Substitutions in a minibinder designed against a DUF86 domain-containing protein

The target, a DUF86 domain-containing protein from Leptolyngbyaceae, had the sequence: MPRDLHSLFDIVHSAELVVQYTNGVLEEDFSTDEQLQDATIRRLLVIGEAAGRISEAGRNELSTIDWPKIRGLRNRLVHEYDNISLEIVWAIAQTEMTDLVSKIKPLLPTEDQLSTEE

The starting design, a minibinder of 94 residues, had the sequence: SLRPLSKKEVRRIVRKEIRLAKKRINFLYGDDDDPEAQADVKLFNPAELDEDELMRRFRRYYKKYGSVNAARVQLLIYLRDRFLRKRAARRAAQ

Folding the sequences together gives this model.
């Protein structure tokens, strides 16, 4: 797990930001706010890229997470960037991020634990 | 406070969420180069959904969560979970 900690922190941090950015945001408001769209998509890309760096051992330890779906998110966003449906981005932000945080965050060391572990 | 939603409003919302769920499922789980992924995404068939049941479910979410936006999100989660259960059942039967 230690080799995966940086990537797992990246996933949780970016997922928490997506939750924060889009909490209570109506779909139509998301569709007209380009700054919010860009910030959200960038964090989803970070999540997908970080998931691609997770070792096989890390994925097995966190087997309740659908790693192929999360890793595939980056590829779909990159390959379909000019044709991205903002409805889909909004729906992913609303339905996937809290679940992802809840599955990973409890397993991460706290700041105190990091200072003793190196 | 919760304003009442007409039957027509709820139906419009539910139909939109069904379409969005289908698009989201195709986006997350589809793969044109993978026949198993193609078979999986076909398990989400809007024609097989009970629209009246989904409308009642949406109203329960609206009452419980206090907003249309929150109820929409809960309906999307329900539709995703329904699809995932069907996918798991299909994969297990192979």
């Amino acid at each position: 797990m230690p080799r995966d900690l940086h990537s797992l922190f990246d996933i949780v941090h970016s997922a928490e930001l997506v939750v924060q950015y889009t909490n209570g945001v109506l779909e139509e408001d998301f569709s007209t706010d380009e700054q919010l769209q860009d910030a959200t998509i960038r964090r989803l890309l970070v999540i997908g890229e970080a998931a691609g760096r997770i070792s096989e051992a890390g994925r097995n330890e966190l087997s309740t997470i659908d790693w192929p779906k999360i890793r595939g998110l980056r590829n779909r966003l990159v390959h379909e960037y000019d044709n991205i449906s903002l409805e889909i981005v909004w729906a992913i932000a609303q339905t996937e991020m809290t679940d992802l945080v809840s599955k990973i965050k409890p397993l991460l060391p706290t700041e105190d634990q990091l200072s003793t572990e190196e | 406070s919760l304003r009442p939603l007409s039957k027509k409003e709820v139906r419009r919302i539910v139909r939109k969420e069904i379409r969005l769920a289908k698009k989201r499922i195709n986006f997350l789980y589809g793969d044109d180069d993978d026949p198993e992924a193609q078979a999986d995404v076909k398990l989400f068939n809007p024609a097989e959904l009970d629209e009246d049941e989904l409308m009642r479910r949406f109203r329960r979410y609206y009452k419980k969560y206090g907003s249309v936006n929150a109820a929409r999100v809960q309906l999307l989660i329900y539709l995703r979970d329904r699809f995932l259960r069907k996918r798991a059942a299909r994969r297990a039967a192979q």

The site on the target was mostly helical. One stretch contributed Pro68, Lys69, Gly72, Leu73 and Arg76, and another ran from Glu87 to Asp99, including Ile88, Trp90, Ala91, Ile92, Gln94, Thr95 and Glu96. Helical Glu27 and the loop residues Gly24, Val25, Leu26 and Asp66 completed the surface. Nothing here was measured: every structure and every effect on binding is a prediction. Each trial altered the best design so far, called the template, and was compared with it. The first template was the starting design, which could not be placed on the target with confidence.

Trial 1 changed Ala21 to Ile and Leu28 to Phe in helix 1 of the binder, enlarging two nonpolar side chains that had no reliable contacts. The variant scored below the template. Its placement was also uncertain, so no contact explained the decline.

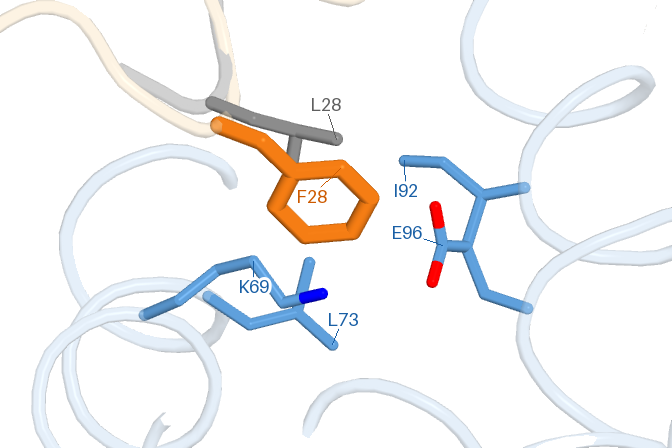
Leu28 to Phe beside target Lys69, Leu73, Ile92 and Glu96, with the old side chain gray, the new one orange and target residues blue, as in all close-ups. Here and below, any dashes link polar atoms that lie close in one sampled model; the text follows the consensus of the predictions, so the two can differ.

Trial 2 changed Val73 to Asn and Arg80 to Tyr in binder helix 4, where neither residue had a known partner. Predicted binding was reduced, and the binder still lacked a definite position. The loss of a nonpolar side chain could not be separated from the loss of a positive charge.

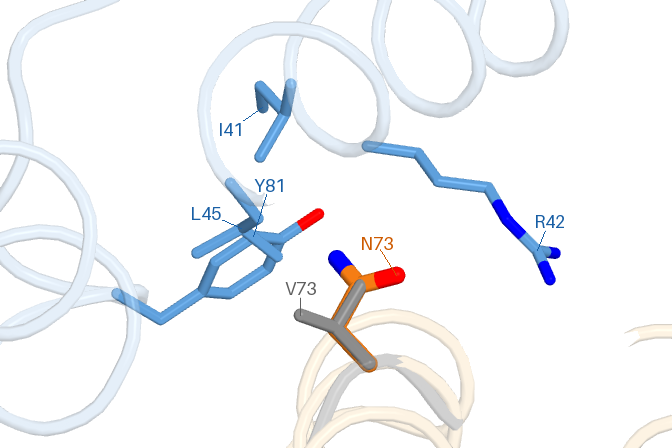
Val73 to Asn with target Ile41, Arg42, Leu45 and Tyr81, the old binder being laid onto the new pose.

Trial 3 put aromatic rings on both helices, changing Lys16 to Trp and Leu76 to Phe. No contacts could yet be assigned to either original residue. The result was a poorer predicted binder, with no dependable pose to show why.

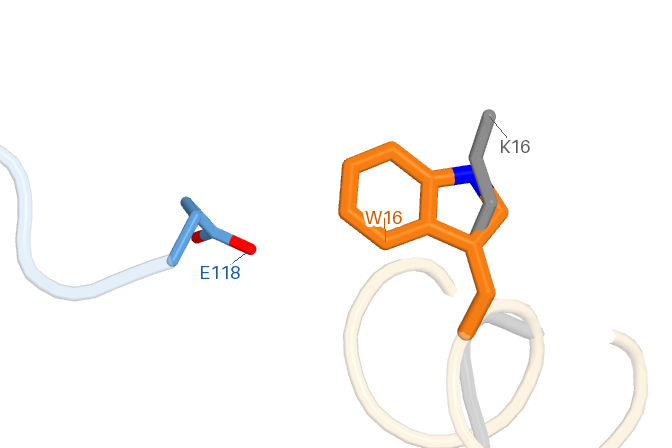
Lys16 to Trp with target Glu118, the old binder being laid onto the new pose.

Trial 4 changed Arg72, a helix 4 residue with no established partner, to Lys. Predicted binding was essentially unchanged, and the template was kept. The pose remained unresolved, and the similarity of the two long, positive side chains may explain the small effect.

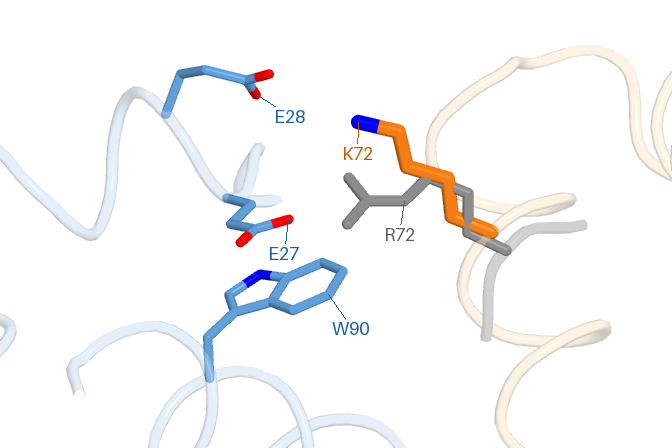
Arg72 to Lys near target Glu27, Glu28 and Trp90.

Trial 5 changed Lys23 to Tyr in helix 1 and Asn69 to Phe in helix 4, replacing polar residues whose contacts were undefined. This design scored below the template. The added rings produced no trustworthy interface, and neither could be singled out as the cause.

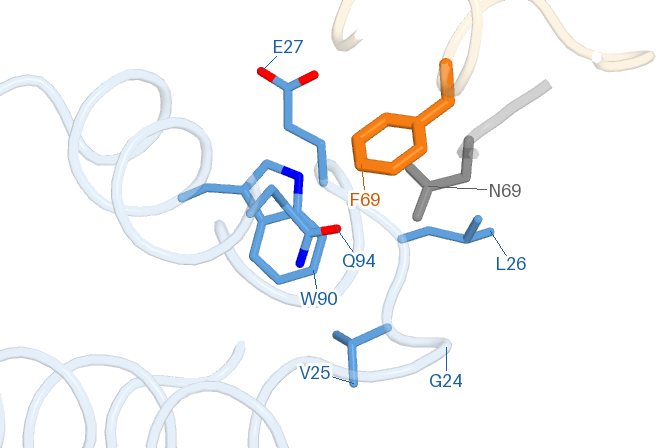
Asn69 to Phe near target Gly24, Val25, Leu26, Glu27, Trp90 and Gln94.

Trial 6 changed Leu28, still without assigned contacts, to Thr. Predicted binding was reduced, and placement stayed uncertain. Threonine is shorter, more polar and less suited to a helix than leucine, and any of these differences could have mattered.

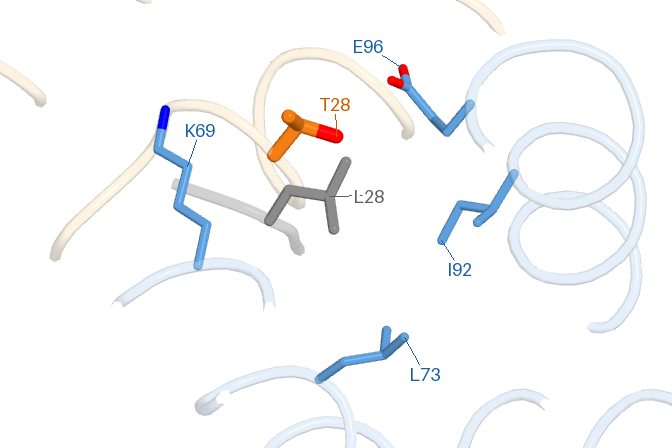
Leu28 to Thr near target Lys69, Leu73, Ile92 and Glu96.

Trial 7 changed Tyr29 to Lys in helix 1 and Arg72 to Glu in helix 4, removing a ring and reversing a charge at positions with no defined contacts. The pair made a poorer predicted binder. Without a reliable complex, the cause remained open.

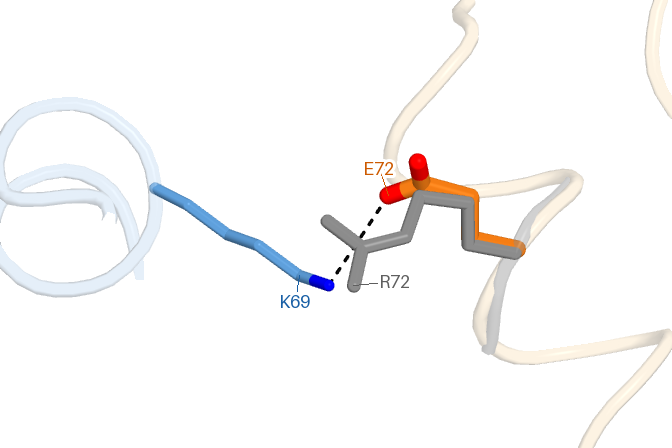
Arg72 to Glu with target Lys69, the old binder being laid onto the new pose.

Trial 8 changed Ile77 to Lys in helix 4, where the isoleucine had no identifiable partner. Predicted binding was improved, and the variant became the template. The binder now adopted a confident pose, with Lys77 resting against target Thr95. Lysine can pack through its hydrocarbon stem while leaving its charge in water, which may suit a polar edge of the site better than isoleucine does. That modest contact did not by itself explain why the whole pose settled.

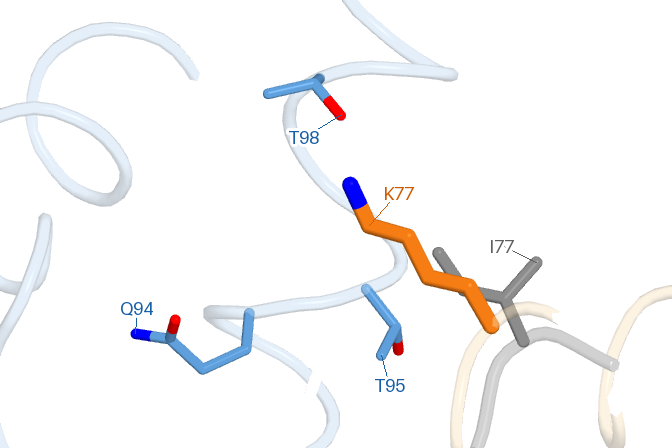
Ile77 to Lys beside target Gln94, Thr95 and Thr98.

Trial 9 changed Phe27 to Val in helix 1. The phenylalanine had nestled among target Leu73, Arg76, Leu77, Ile88 and Ile92, with a backbone hydrogen bond to Arg76. The variant scored far below the template and could no longer be placed reliably. Valine is nonpolar but much smaller, so it probably left this largely hydrophobic patch unfilled.

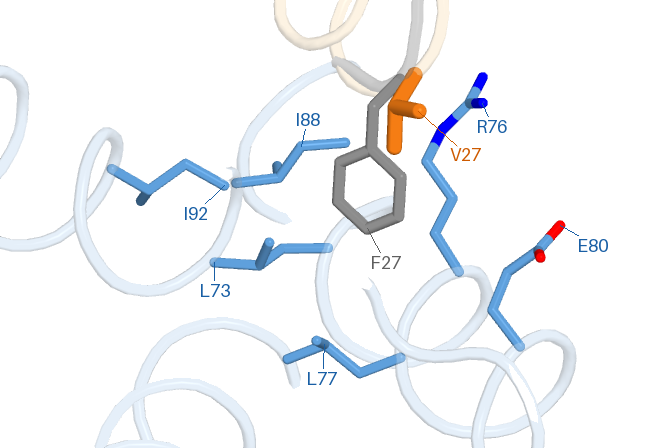
Phe27 to Val amid target Leu73, Arg76, Leu77, Ile88 and Ile92, the variant being laid onto the earlier design's pose.

Trial 10 changed Leu20 to Met in helix 1, at a position that lay against target Glu87, Ile88 and Ala91. Predicted binding was reduced, and the pose became uncertain. The two side chains are similar in size, which suggested that the branched shape of leucine fitted this surface better than a flexible, unbranched chain.

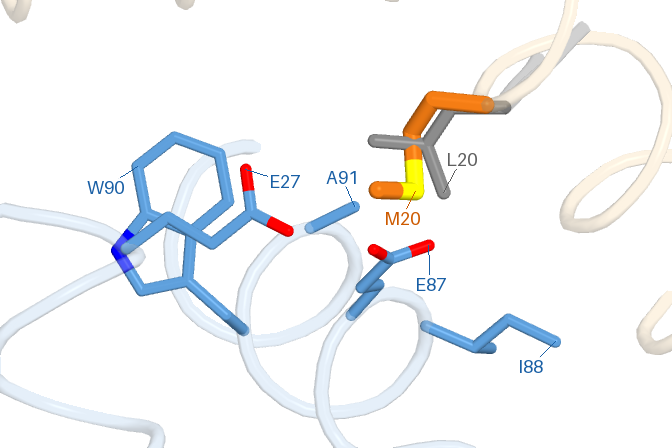
Leu20 to Met near target Glu87, Ile88, Trp90 and Ala91.

Trial 11 changed Val73 to Phe in helix 4. The valine had touched target Trp90 and Gln94. This was a much poorer predicted binder, with no well-defined pose. A rigid phenyl ring was probably too bulky for the space between the binder helix and these target residues.

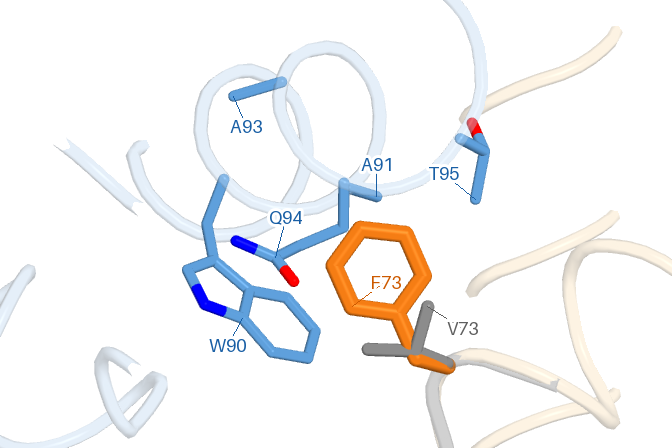
Val73 to Phe near target Trp90, Ala91, Gln94 and Thr95, the variant being laid onto the earlier design's pose.

Trial 12 changed Leu20, the binder residue against target Glu87, Ile88 and Ala91, to Tyr. Predicted binding was greatly reduced, and no reliable contacts remained. Together with the milder decline for methionine, this suggested a closely fitted position that tolerated a change of shape poorly and a large ring still less.

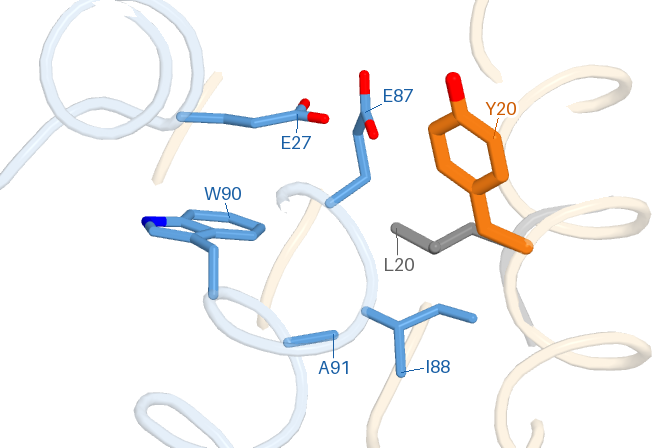
Leu20 to Tyr near target Glu87, Ile88, Trp90 and Ala91.

Trial 13 changed Phe27 to Glu and Leu28 to Asp. Phe27 had occupied the patch around target Leu73, Arg76 and Ile88, while Leu28 had packed against target Lys69, Ile92 and Glu96. The design scored far below the template, and its position on the target was no longer defined. Although target Lys69 and Arg76 offered positive charges, the acids would probably have had to shed water against nonpolar side chains, and Asp28 may also have been repelled by target Glu96. The separate effects were not resolved.

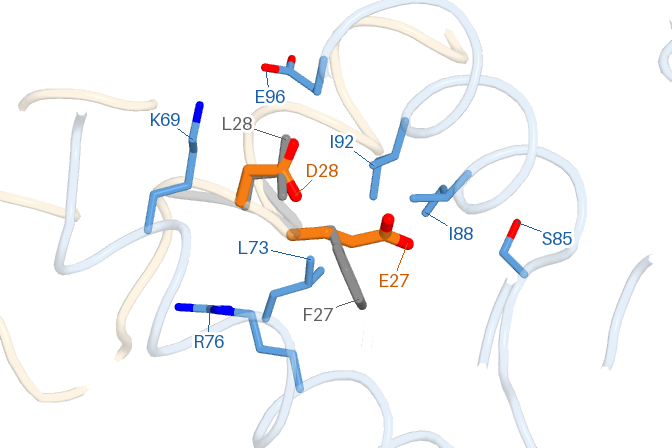
Phe27 to Glu and Leu28 to Asp near target Lys69, Leu73, Arg76, Ile88, Ile92 and Glu96, the variant being laid onto the earlier design's pose.

Trial 14 changed Lys77 to Pro and Arg80 to Lys in helix 4. Lys77 had leaned on target Thr95, and Arg80 had hydrogen-bonded to the backbone of that threonine while forming salt bridges with target Glu96 and Asp99. The variant was a far poorer predicted binder and had no dependable pose. Proline may have distorted the helix, and lysine, lacking the broad guanidinium group of arginine, may have been unable to reach all these partners at once. Either could account for the loss.

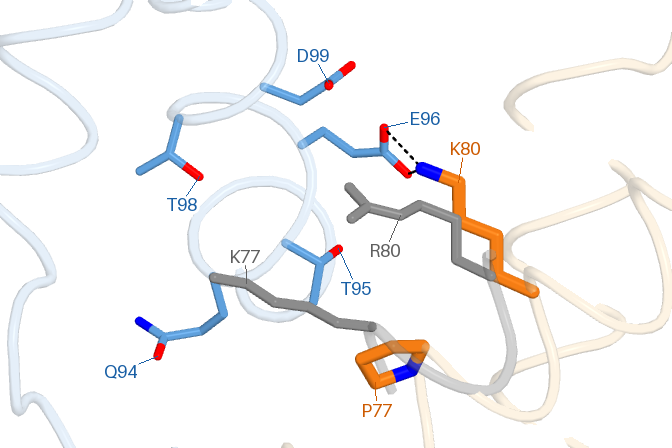
Lys77 to Pro and Arg80 to Lys near target Gln94, Thr95, Glu96 and Asp99.

Trial 15 changed Arg72 to Tyr and Val73 to Ile in helix 4. Arg72 had formed a salt bridge with target Glu27 and lain against Trp90, and Val73 had contacted target Trp90 and Gln94. Predicted binding was greatly improved, and both substitutions entered the template. Tyr72 packed against Trp90 without the salt bridge, Ile73 kept the partners of the valine, and binder Leu28 gained a backbone hydrogen bond to target Arg76. An aromatic neighbor may suit the tryptophan, and the extra carbon of isoleucine may have filled space without the crowding inferred for phenylalanine. Neither substitution was tested alone, so the gain belonged to the pair.

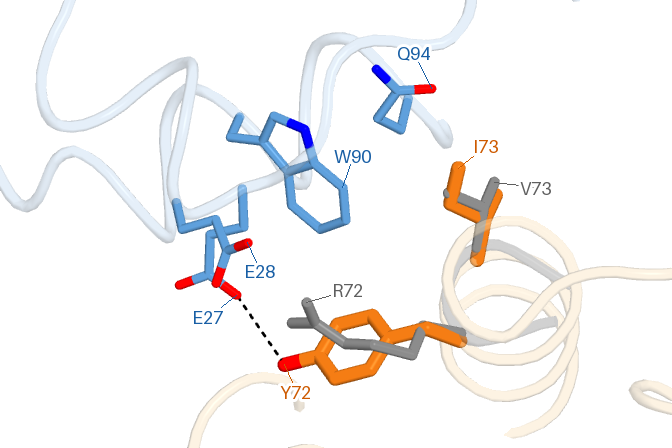
Arg72 to Tyr and Val73 to Ile beside target Glu27, Trp90 and Gln94.

Trial 16 changed Arg24 to Met in helix 1 and Phe83 to Trp in helix 4. Arg24 had packed against target Ala91 and Ile92, with a hydrogen bond to Thr95 and a salt bridge to Glu96, whereas Phe83 had made no consistent contact. The variant scored far above the template and replaced it. Met24 kept the nonpolar contacts and gave up the polar ones, and Trp83 also had no lasting partner on the target. Elsewhere, binder Asn26 took over from Leu28 the backbone hydrogen bond to target Arg76, Leu28 reached target Leu73, and binder Tyr29 hydrogen-bonded to target Asp66. An uncharged side chain may be easier to bury over Ala91 and Ile92, but an indirect contribution from Trp83 could not be excluded.

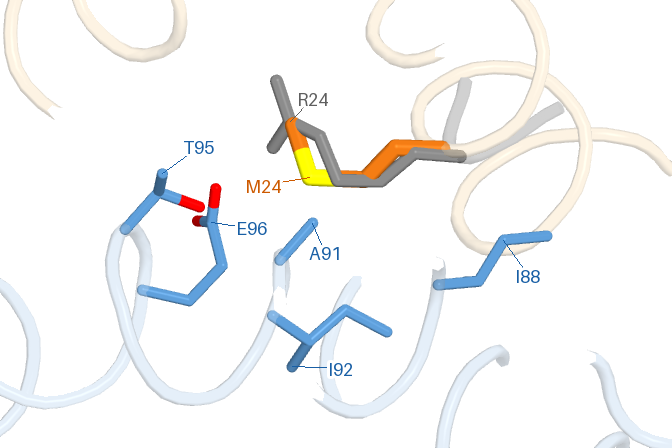
Arg24 to Met near target Ala91, Ile92, Thr95 and Glu96.

Trial 17 changed Arg19 to Lys and Met24 to Leu in helix 1. Arg19 had not engaged the target steadily, and Met24 had covered target Ala91 and Ile92. Predicted binding was about the same, so the template was retained. Lys19 likewise found no steady partner, Leu24 touched only Ala91, and binder Phe27 picked up a contact with target Leu77. The contacts that Asn26, Leu28 and Tyr29 had gained in trial 16 disappeared, which suggested that they were not essential to that improvement. Position 24 appeared to accept either nonpolar side chain.

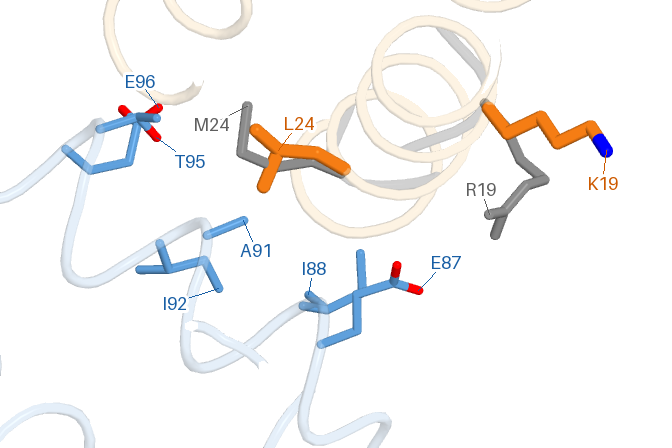
Arg19 to Lys and Met24 to Leu, with target Ile88, Ala91, Ile92, Thr95 and Glu96.

The best design was the product of trial 16, carrying Arg24 to Met, Arg72 to Tyr, Val73 to Ile, Ile77 to Lys and Phe83 to Trp. It was a far better predicted binder than the starting design, and its interface was modelled with confidence. Its sequence was: SLRPLSKKEVRRIVRKEIRLAKKMINFLYGDDDDPEAQADVKLFNPAELDEDELMRRFRRYYKKYGSVNAAYIQLLKYLRDRWLRKRAARRAAQ

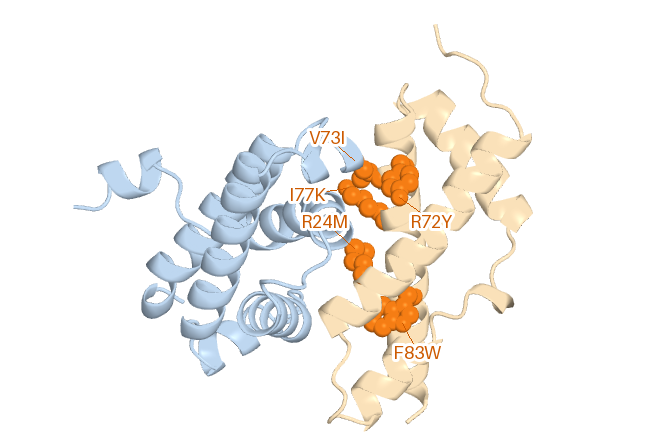
The whole final complex, with the target pale blue, the binder pale orange and the side chains that differ from the start shown as orange spheres.

Overall, the predictions favored a closely fitted nonpolar center formed by binder helices 1 and 4. On helix 1, this meant a large aromatic residue at position 27 against target Arg76, Ile88 and Ile92, leucine at 20 against Ile88 and Ala91, methionine or leucine at 24 over Ala91, and leucine at 28 beside Leu73 and Ile92. On helix 4, Tyr72 and Ile73 were favored as a pair against target Trp90, with Leu76 lying on target Ala91 and Thr95. Charged residues bordered this center. Lys77 rested on target Thr95, and Arg80 paired with target Glu96 and Asp99. Binder Lys16, Lys23 and Arg87 formed salt bridges with target Glu27, Glu87 and Asp66, respectively, although their individual value was not established.

The predictions disfavored shrinking Phe27, placing acids at positions 27 and 28 together, replacing Leu20 with methionine or tyrosine, putting phenylalanine at 73, and combining proline at 77 with lysine at 80. Not every salt bridge needed to be kept: both large predicted gains came from designs that gave one up while retaining nonpolar contact at the same position.